# Side-chain replacements in a minibinder against AF_1993

The target is the uncharacterized protein AF_1993 from Archaeoglobus fulgidus, or possibly one domain of it.

Target sequence: NYYYEANYDKELVAYDEGVFNDRVHFTSELLGPGTYRIIAGGTGIVEDIEIIDRSGNVVAKHEDTTNLLYGSSNSFVVRVNYAPPNPGEEYEATIEIYRYVEK

Starting minibinder, 93 residues: SKVRIVIKITADSSEEALRLVEEILRFALELARKLGIFMRYRIKFEDGRFEIEIFVEAEDPEVAEEFAKRLEQLAREIADQMGVKVEITIEVE

Backbone model:
């Protein structure tokens, strides 16, 4: 969202990438309260973006986007699940997480 | 108790819609803090339109309902002042 980007500074707080041929997931460190942009990319299938609380419970599951704008009043973990486009096919998976901050 | 509040915003410009999003979230976060509840939210922007999904979970269902009622009231008041249209849906689980 360009207009949201134009009004807030953002800081990259997590990044990872890899090449895989099976199902994998990326799991972030514990993130503090705030508003985040979570971008899952690559050439594979992004199955979902899960939000996990401090106790390890999945509290939200987003299957409808690979570019999620999400916030919370408490700490949470992001987990993104990937699958190959076809069984055994090599694919790239990436994850970028930005935290929005006031200027 | 779980409550889901969806606020769909139709405005003449994305700047007006974003301003309403910011005011709603500021109020919602402060209200959650005062009531001692946790909230989560997701923001969508599609075709020049913002949608906010707000999720609260409280042990006392009356607290969750108070949150939703006060948030709806505020969102409608600010939207009216700005001349922005809102659709608000509240789901109690």
């Amino acid at each position: 969202n360009y207009y949201y980007e134009a009004n807030y500074d953002k800081e990259l707080v997590a990044y990872d990438e890899g090449v895989f041929n099976d199902r994998v997931h990326f799991t972030s460190e514990l993130l503090g309260p705030g508003t985040y942009r979570i971008i899952a990319g690559g050439t594979g299938i992004v199955e979902d973006i899960e939000i996990i609380d401090r106790s390890g419970n999945v509290v939200a599951k987003h299957e409808d986007t690979t570019n999620l704008l999400y916030g919370s009043s408490n700490s949470f973990v992001v987990r993104v699940n990937y699958a190959p486009p076809n069984p055994g096919e090599e694919y790239e998976a990436t994850i970028e997480i930005y935290r929005y901050v006031e200027k | 108790s779980k409550v889901r509040i969806v606020i769909k915003i139709t405005a003449d410009s994305s700047e007006e819609a974003l301003r309403l999003v910011e005011e709603i979230l500021r109020f919602a976060l402060e209200l959650a803090r005062k009531l001692g509840i946790f909230m989560r939210y997701r923001i969508k922007f599609e075709d020049g339109r913002f949608e906010i999904e707000i999720f609260v979970e409280a042990e006392d269902p009356e607290v969750a309902e108070e949150f939703a009622k006060r948030l709806e009231q505020l969102a409608r008041e600010i939207a009216d002042q700005m001349g922005v249209k809102v659709e608000i849906t509240i789901e109690v689980e």

The site has two neighbouring parts. The binder's second strand pairs with the target through backbone hydrogen bonds to Leu69, Gly71 and Ser73, while the binder's first helix lies against target Tyr3, Tyr4, Asn7 and Tyr8. All structures and binding outcomes here are computed predictions, not measurements. Each step modifies the best design so far and is compared with it.

## The middle of the paired strand

Step 1 is Arg40Lys, in the binder's second strand, where the arginine rests against target Val59 and Tyr70. The predicted binding outcome, compared with the starting design, is a large loss. No reliable placement emerges for this variant, so its contacts cannot be read. Positive charge alone appears insufficient, and lysine's more concentrated charge may be poorly suited to this largely nonpolar patch.

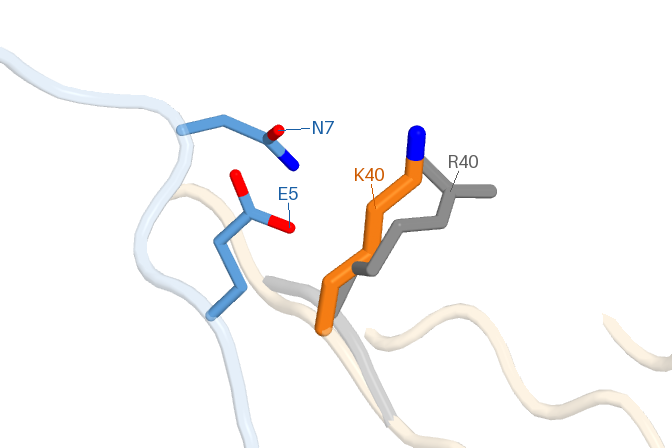
Arg40Lys, with the old binder laid onto the new pose, showing the old side chain in gray, the new one in orange and target Glu5 and Asn7 in blue. The close-ups each come from a single predicted structure, whose polar contacts are dashed; the text follows the consensus of the predictions, so the two can differ.

Step 2, Ile43Met, changes a strand residue that touches target Tyr4 and Leu69 and pairs with the Leu69 backbone. Modelled binding moves sharply downward, and the bound arrangement becomes uncertain. Isoleucine branches at its beta carbon and favors strand geometry, so a flexible methionine may support the pairing less well.

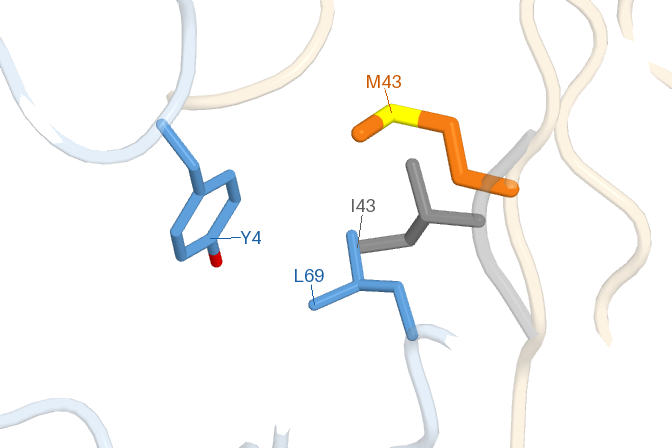
Ile43Met, with target Tyr4 and Leu69.

Step 3 is Arg42His. This strand arginine hydrogen-bonds to target His62, forms a salt bridge with Asp64 and leans on Leu68. For predicted binding, the replacement is very harmful. Without a dependable structure, lost arginine contacts cannot be separated from problems that histidine introduces, though its rigid ring may fit poorly here.

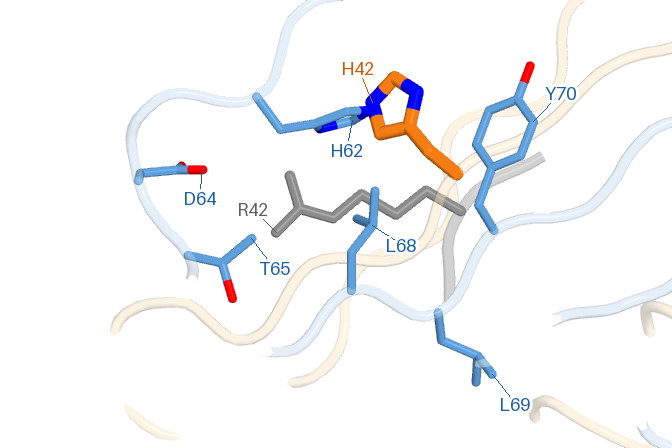
Arg42His, with target His62, Asp64, Thr65, Leu68, Leu69 and Tyr70.

Step 4, Ile43Leu, returns to the isoleucine beside target Tyr4 and Leu69. The computed verdict is much worse binding, with no well-defined complex, and the starting design remains in place. Leucine and methionine are both hydrophobic and both lack a beta branch, which suggests that shape matters at this position.

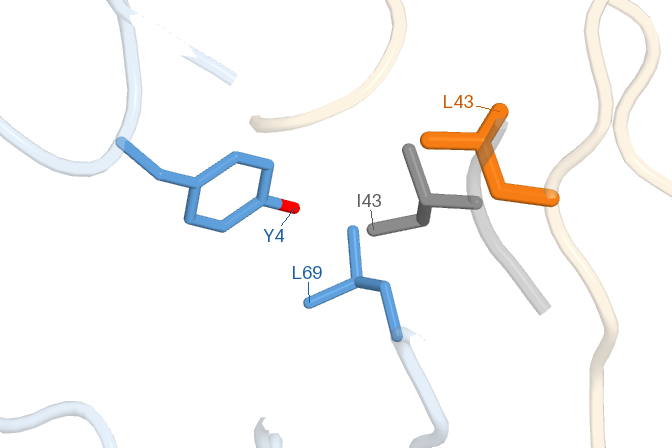
Ile43Leu, with target Tyr4 and Leu69.

## The first helix and the strand alongside

Step 5 is Val21Leu, at a position in the binder's first helix that makes no lasting contact with the target. This variant is predicted to be an improved binder, and Leu21 is carried forward. The leucine has no steady target contact either, so contacts do not explain the gain. It may improve packing within the binder.

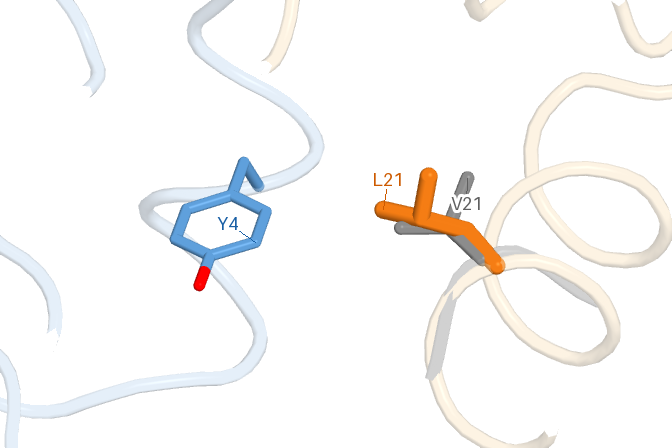
Val21Leu, with target Tyr4.

Step 6 is Arg40Met. In the best design so far, the arginine lies on target Val59 and Tyr70 and also hydrogen-bonds to Tyr70. The replacement leaves the predicted stability of the complex about unchanged and is not kept. Methionine retains both packing contacts without the hydrogen bond. Elsewhere, binder Phe38 reaches target Val59, binder Met39 and Tyr41 gain hydrogen bonds to target Ser72 and Gly34 respectively, and binder Leu18 loses target Tyr3. Read alongside lysine, this suggests that packing matters more than charge at position 40.

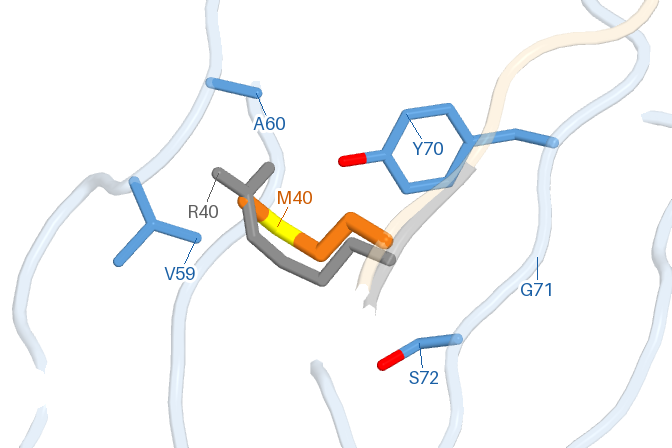
Arg40Met, with target Val59, Ala60, Tyr70, Gly71 and Ser72.

Step 7 combines Glu15Val in the helix with Lys44Asn in the strand. The glutamate contacts target Tyr3, while the lysine only grazes target Asp64. Against the best design so far, the predicted binding outcome is a wash, and neither replacement is retained. Binder Val15 still meets target Tyr3, and Asn44 has no persistent partner on the target. Neither charge seems essential, although opposing effects could cancel.

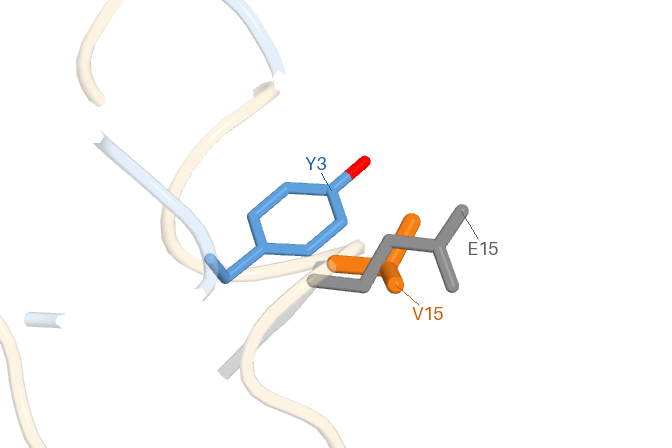
Glu15Val, with target Tyr3.

Step 8 makes two helix replacements, Ser14Trp and Leu25Asn. The serine sits against target Tyr3, and the leucine has no steady target contact. Per the model, binding moves steeply downward, and the binder cannot be placed with confidence. Tryptophan might crowd the start of the helix, or polar asparagine might disturb the binder's core, but the step does not distinguish these possibilities.

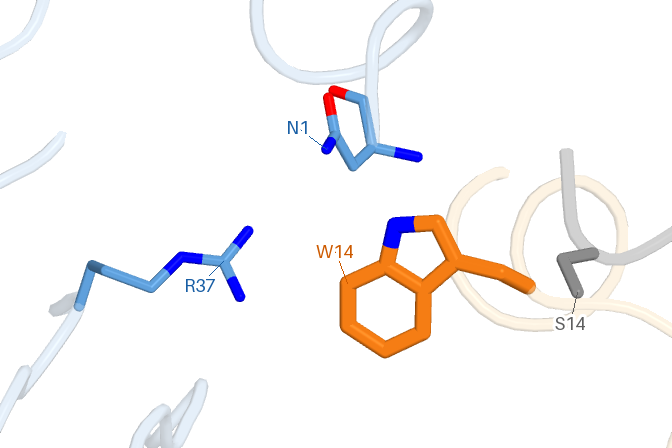
Ser14Trp, with the old binder laid onto the new pose and target Asn1 and Arg37 drawn.

## The tyrosine patch and the ends of the strand

Step 9 pairs Ser14Pro with Phe45Ile. The serine touches target Tyr3, and the phenylalanine, late in the second strand, touches target Asn1. For predicted binding the pair is beneficial, and both replacements are carried forward. Binder Pro14 keeps the contact with target Tyr3, while binder Ile45 now meets target Tyr4. Proline often suits the start of a helix and isoleucine suits a strand, so either or both may contribute.

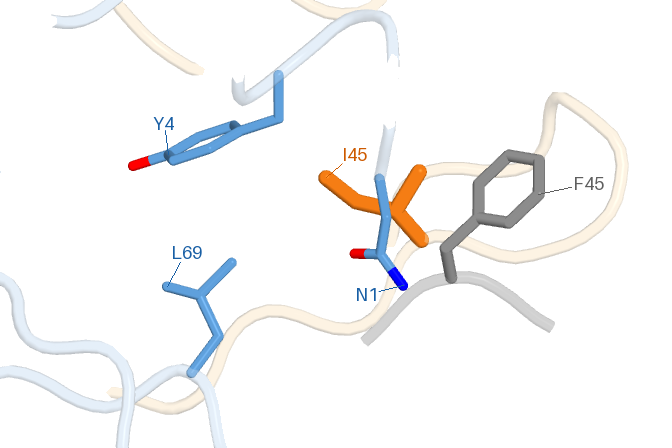
Phe45Ile, with target Asn1, Tyr4 and Leu69.

Step 10 combines Ile37Leu and Tyr41His. The isoleucine, in a loop, only brushes target Ser73. The strand tyrosine lies against target Thr35, Gly71 and Ser72, hydrogen-bonds to Thr35 and the Gly34 backbone, and pairs with the Gly71 backbone. The modelled verdict is greatly worsened binding, with no trustworthy arrangement of the complex. The shorter histidine probably cannot reproduce the tyrosine's side-chain contacts, although an effect of the loop replacement cannot be excluded.

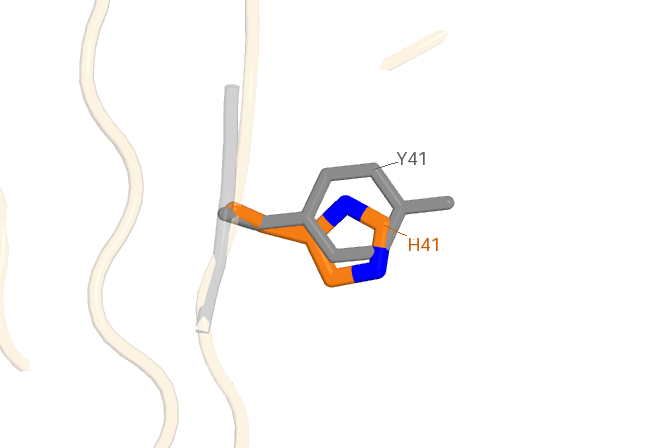
Tyr41His, with the old binder laid onto the new pose and no target residue near enough to be drawn.

Step 11 combines Leu18Phe and Met39Ile. The helix leucine contacts target Tyr4 and Asn7, and the strand methionine bonds through its backbone to target Ser73. The variant is predicted to be a greatly improved binder and becomes the best design so far. Phe18 keeps the leucine's partners and adds target Tyr3, and Ile39 adds a backbone hydrogen bond to target Ser72. Binder Ile43 picks up target Tyr4, and binder Ile45 and Phe50 reach target Tyr3, which binder Glu15 no longer touches. Aromatic packing among the tyrosines and a firmer, beta-branched strand are both plausible causes, and neither replacement is tested alone.

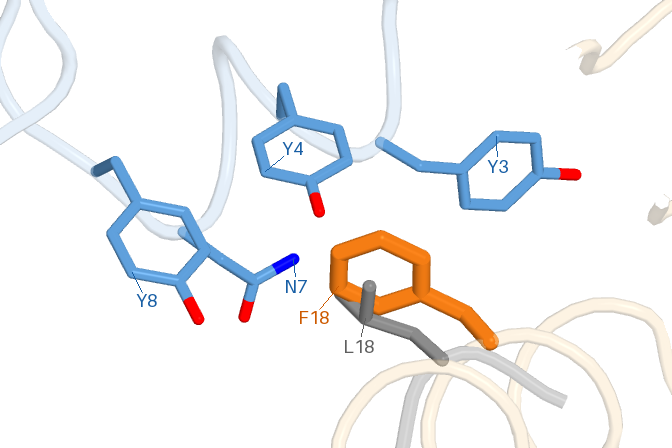
Leu18Phe, with target Tyr3, Tyr4, Asn7 and Tyr8.

Step 12, Glu22Leu, changes a helix residue that both rests on and hydrogen-bonds to target Tyr8. The computed stability of the complex is essentially unchanged, so the glutamate stays. Leucine gives up the hydrogen bond but touches target Tyr4 as well as Tyr8, which may be an even trade.

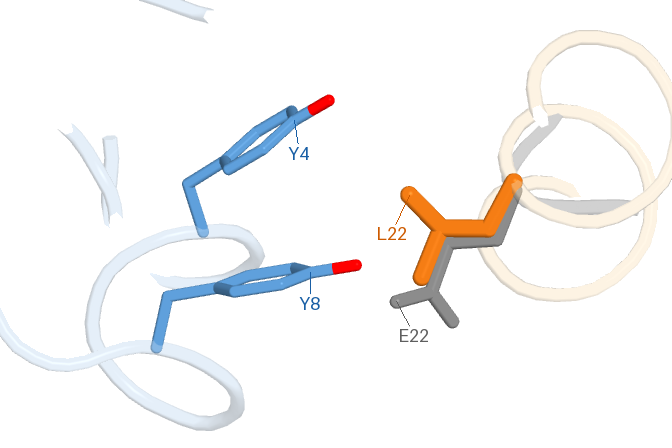
Glu22Leu, with target Tyr4 and Tyr8.

## The strand near target Leu68 and Leu69

Step 13 is Ile45Leu, where the isoleucine contacts target Tyr3 and Tyr4. Compared with the best design so far, the predicted binding outcome is a wash, and the isoleucine is kept. Leucine holds both tyrosines, reaches target Asn1 and Leu69, and forms a backbone hydrogen bond to Asn1. These added contacts bring no evident benefit.

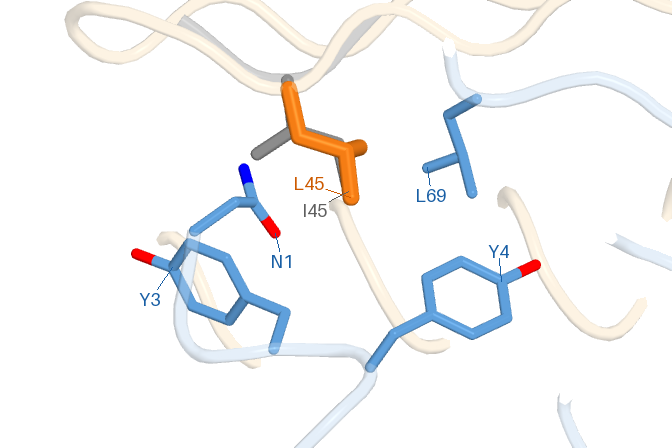
Ile45Leu, with target Asn1, Tyr3, Tyr4 and Leu69.

Step 14 is Arg42Thr. The arginine now lies against target His62, Leu68 and Tyr70 and forms its salt bridge with Asp64. Modelled binding moves neither up nor down to any clear degree, and the arginine stays. Threonine touches only target Tyr70. Binder Arg40 trades its hydrogen bond to target Tyr70 for one to the Val59 backbone and also meets Ser72, while binder Tyr41 loses its bond to target Gly34. The salt bridge thus seems dispensable in this design. Beta-branched threonine may suit the strand better than histidine does, although the two are tested in different backgrounds.

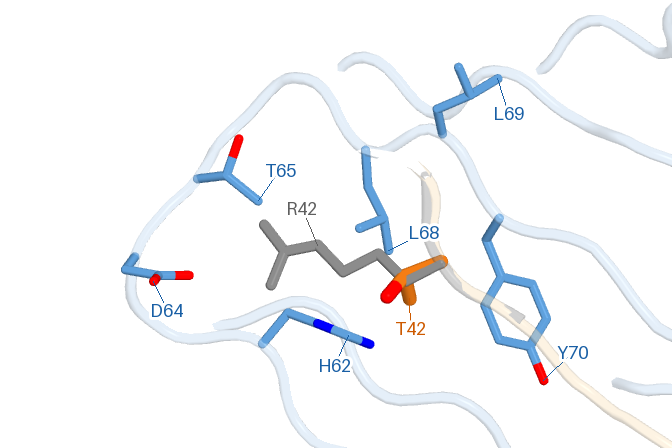
Arg42Thr, with target His62, Asp64, Thr65, Leu68, Leu69 and Tyr70.

## The whole interface

The best design overall comes from step 11 and carries Ser14Pro, Leu18Phe, Val21Leu, Met39Ile and Phe45Ile. It is predicted to bind far better than the start, with a confidently modelled interface.

Final sequence: SKVRIVIKITADSPEEAFRLLEEILRFALELARKLGIFIRYRIKIEDGRFEIEIFVEAEDPEVAEEFAKRLEQLAREIADQMGVKVEITIEVE

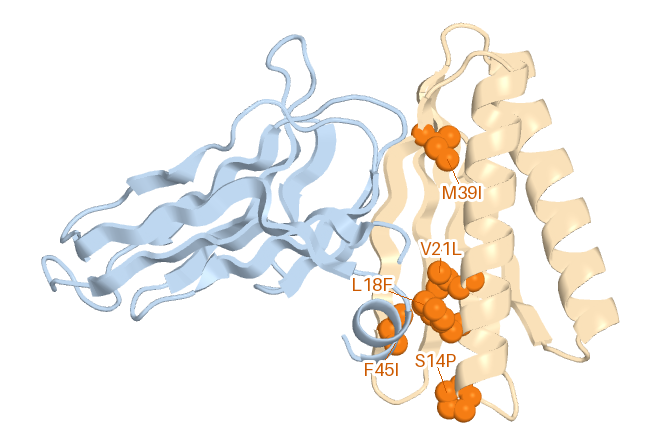
The final complex, with the target in pale blue, the binder in pale orange and the side chains that differ from the start as orange spheres.

The predictions favor a binder whose positions 39, 41 and 43 pair with the backbone of target Ser73, Gly71 and Leu69. Isoleucine is preferred at 43, while tyrosine at 41 and isoleucine at 39 have support only from paired replacements. Position 40 suits arginine or methionine lying across target Val59 and Tyr70, and position 42 accepts arginine or threonine.

Against the target's tyrosine patch, the predictions favor nonpolar side chains: proline at binder position 14, phenylalanine at 18, and isoleucine or leucine at 45, although their separate contributions are unresolved. Leucine is preferred to valine at 21, and either glutamate or leucine serves at 22. The predictions disfavor lysine at 40, histidine at 42, methionine or leucine at 43, and the combinations of Trp14 with Asn25 and Leu37 with His41.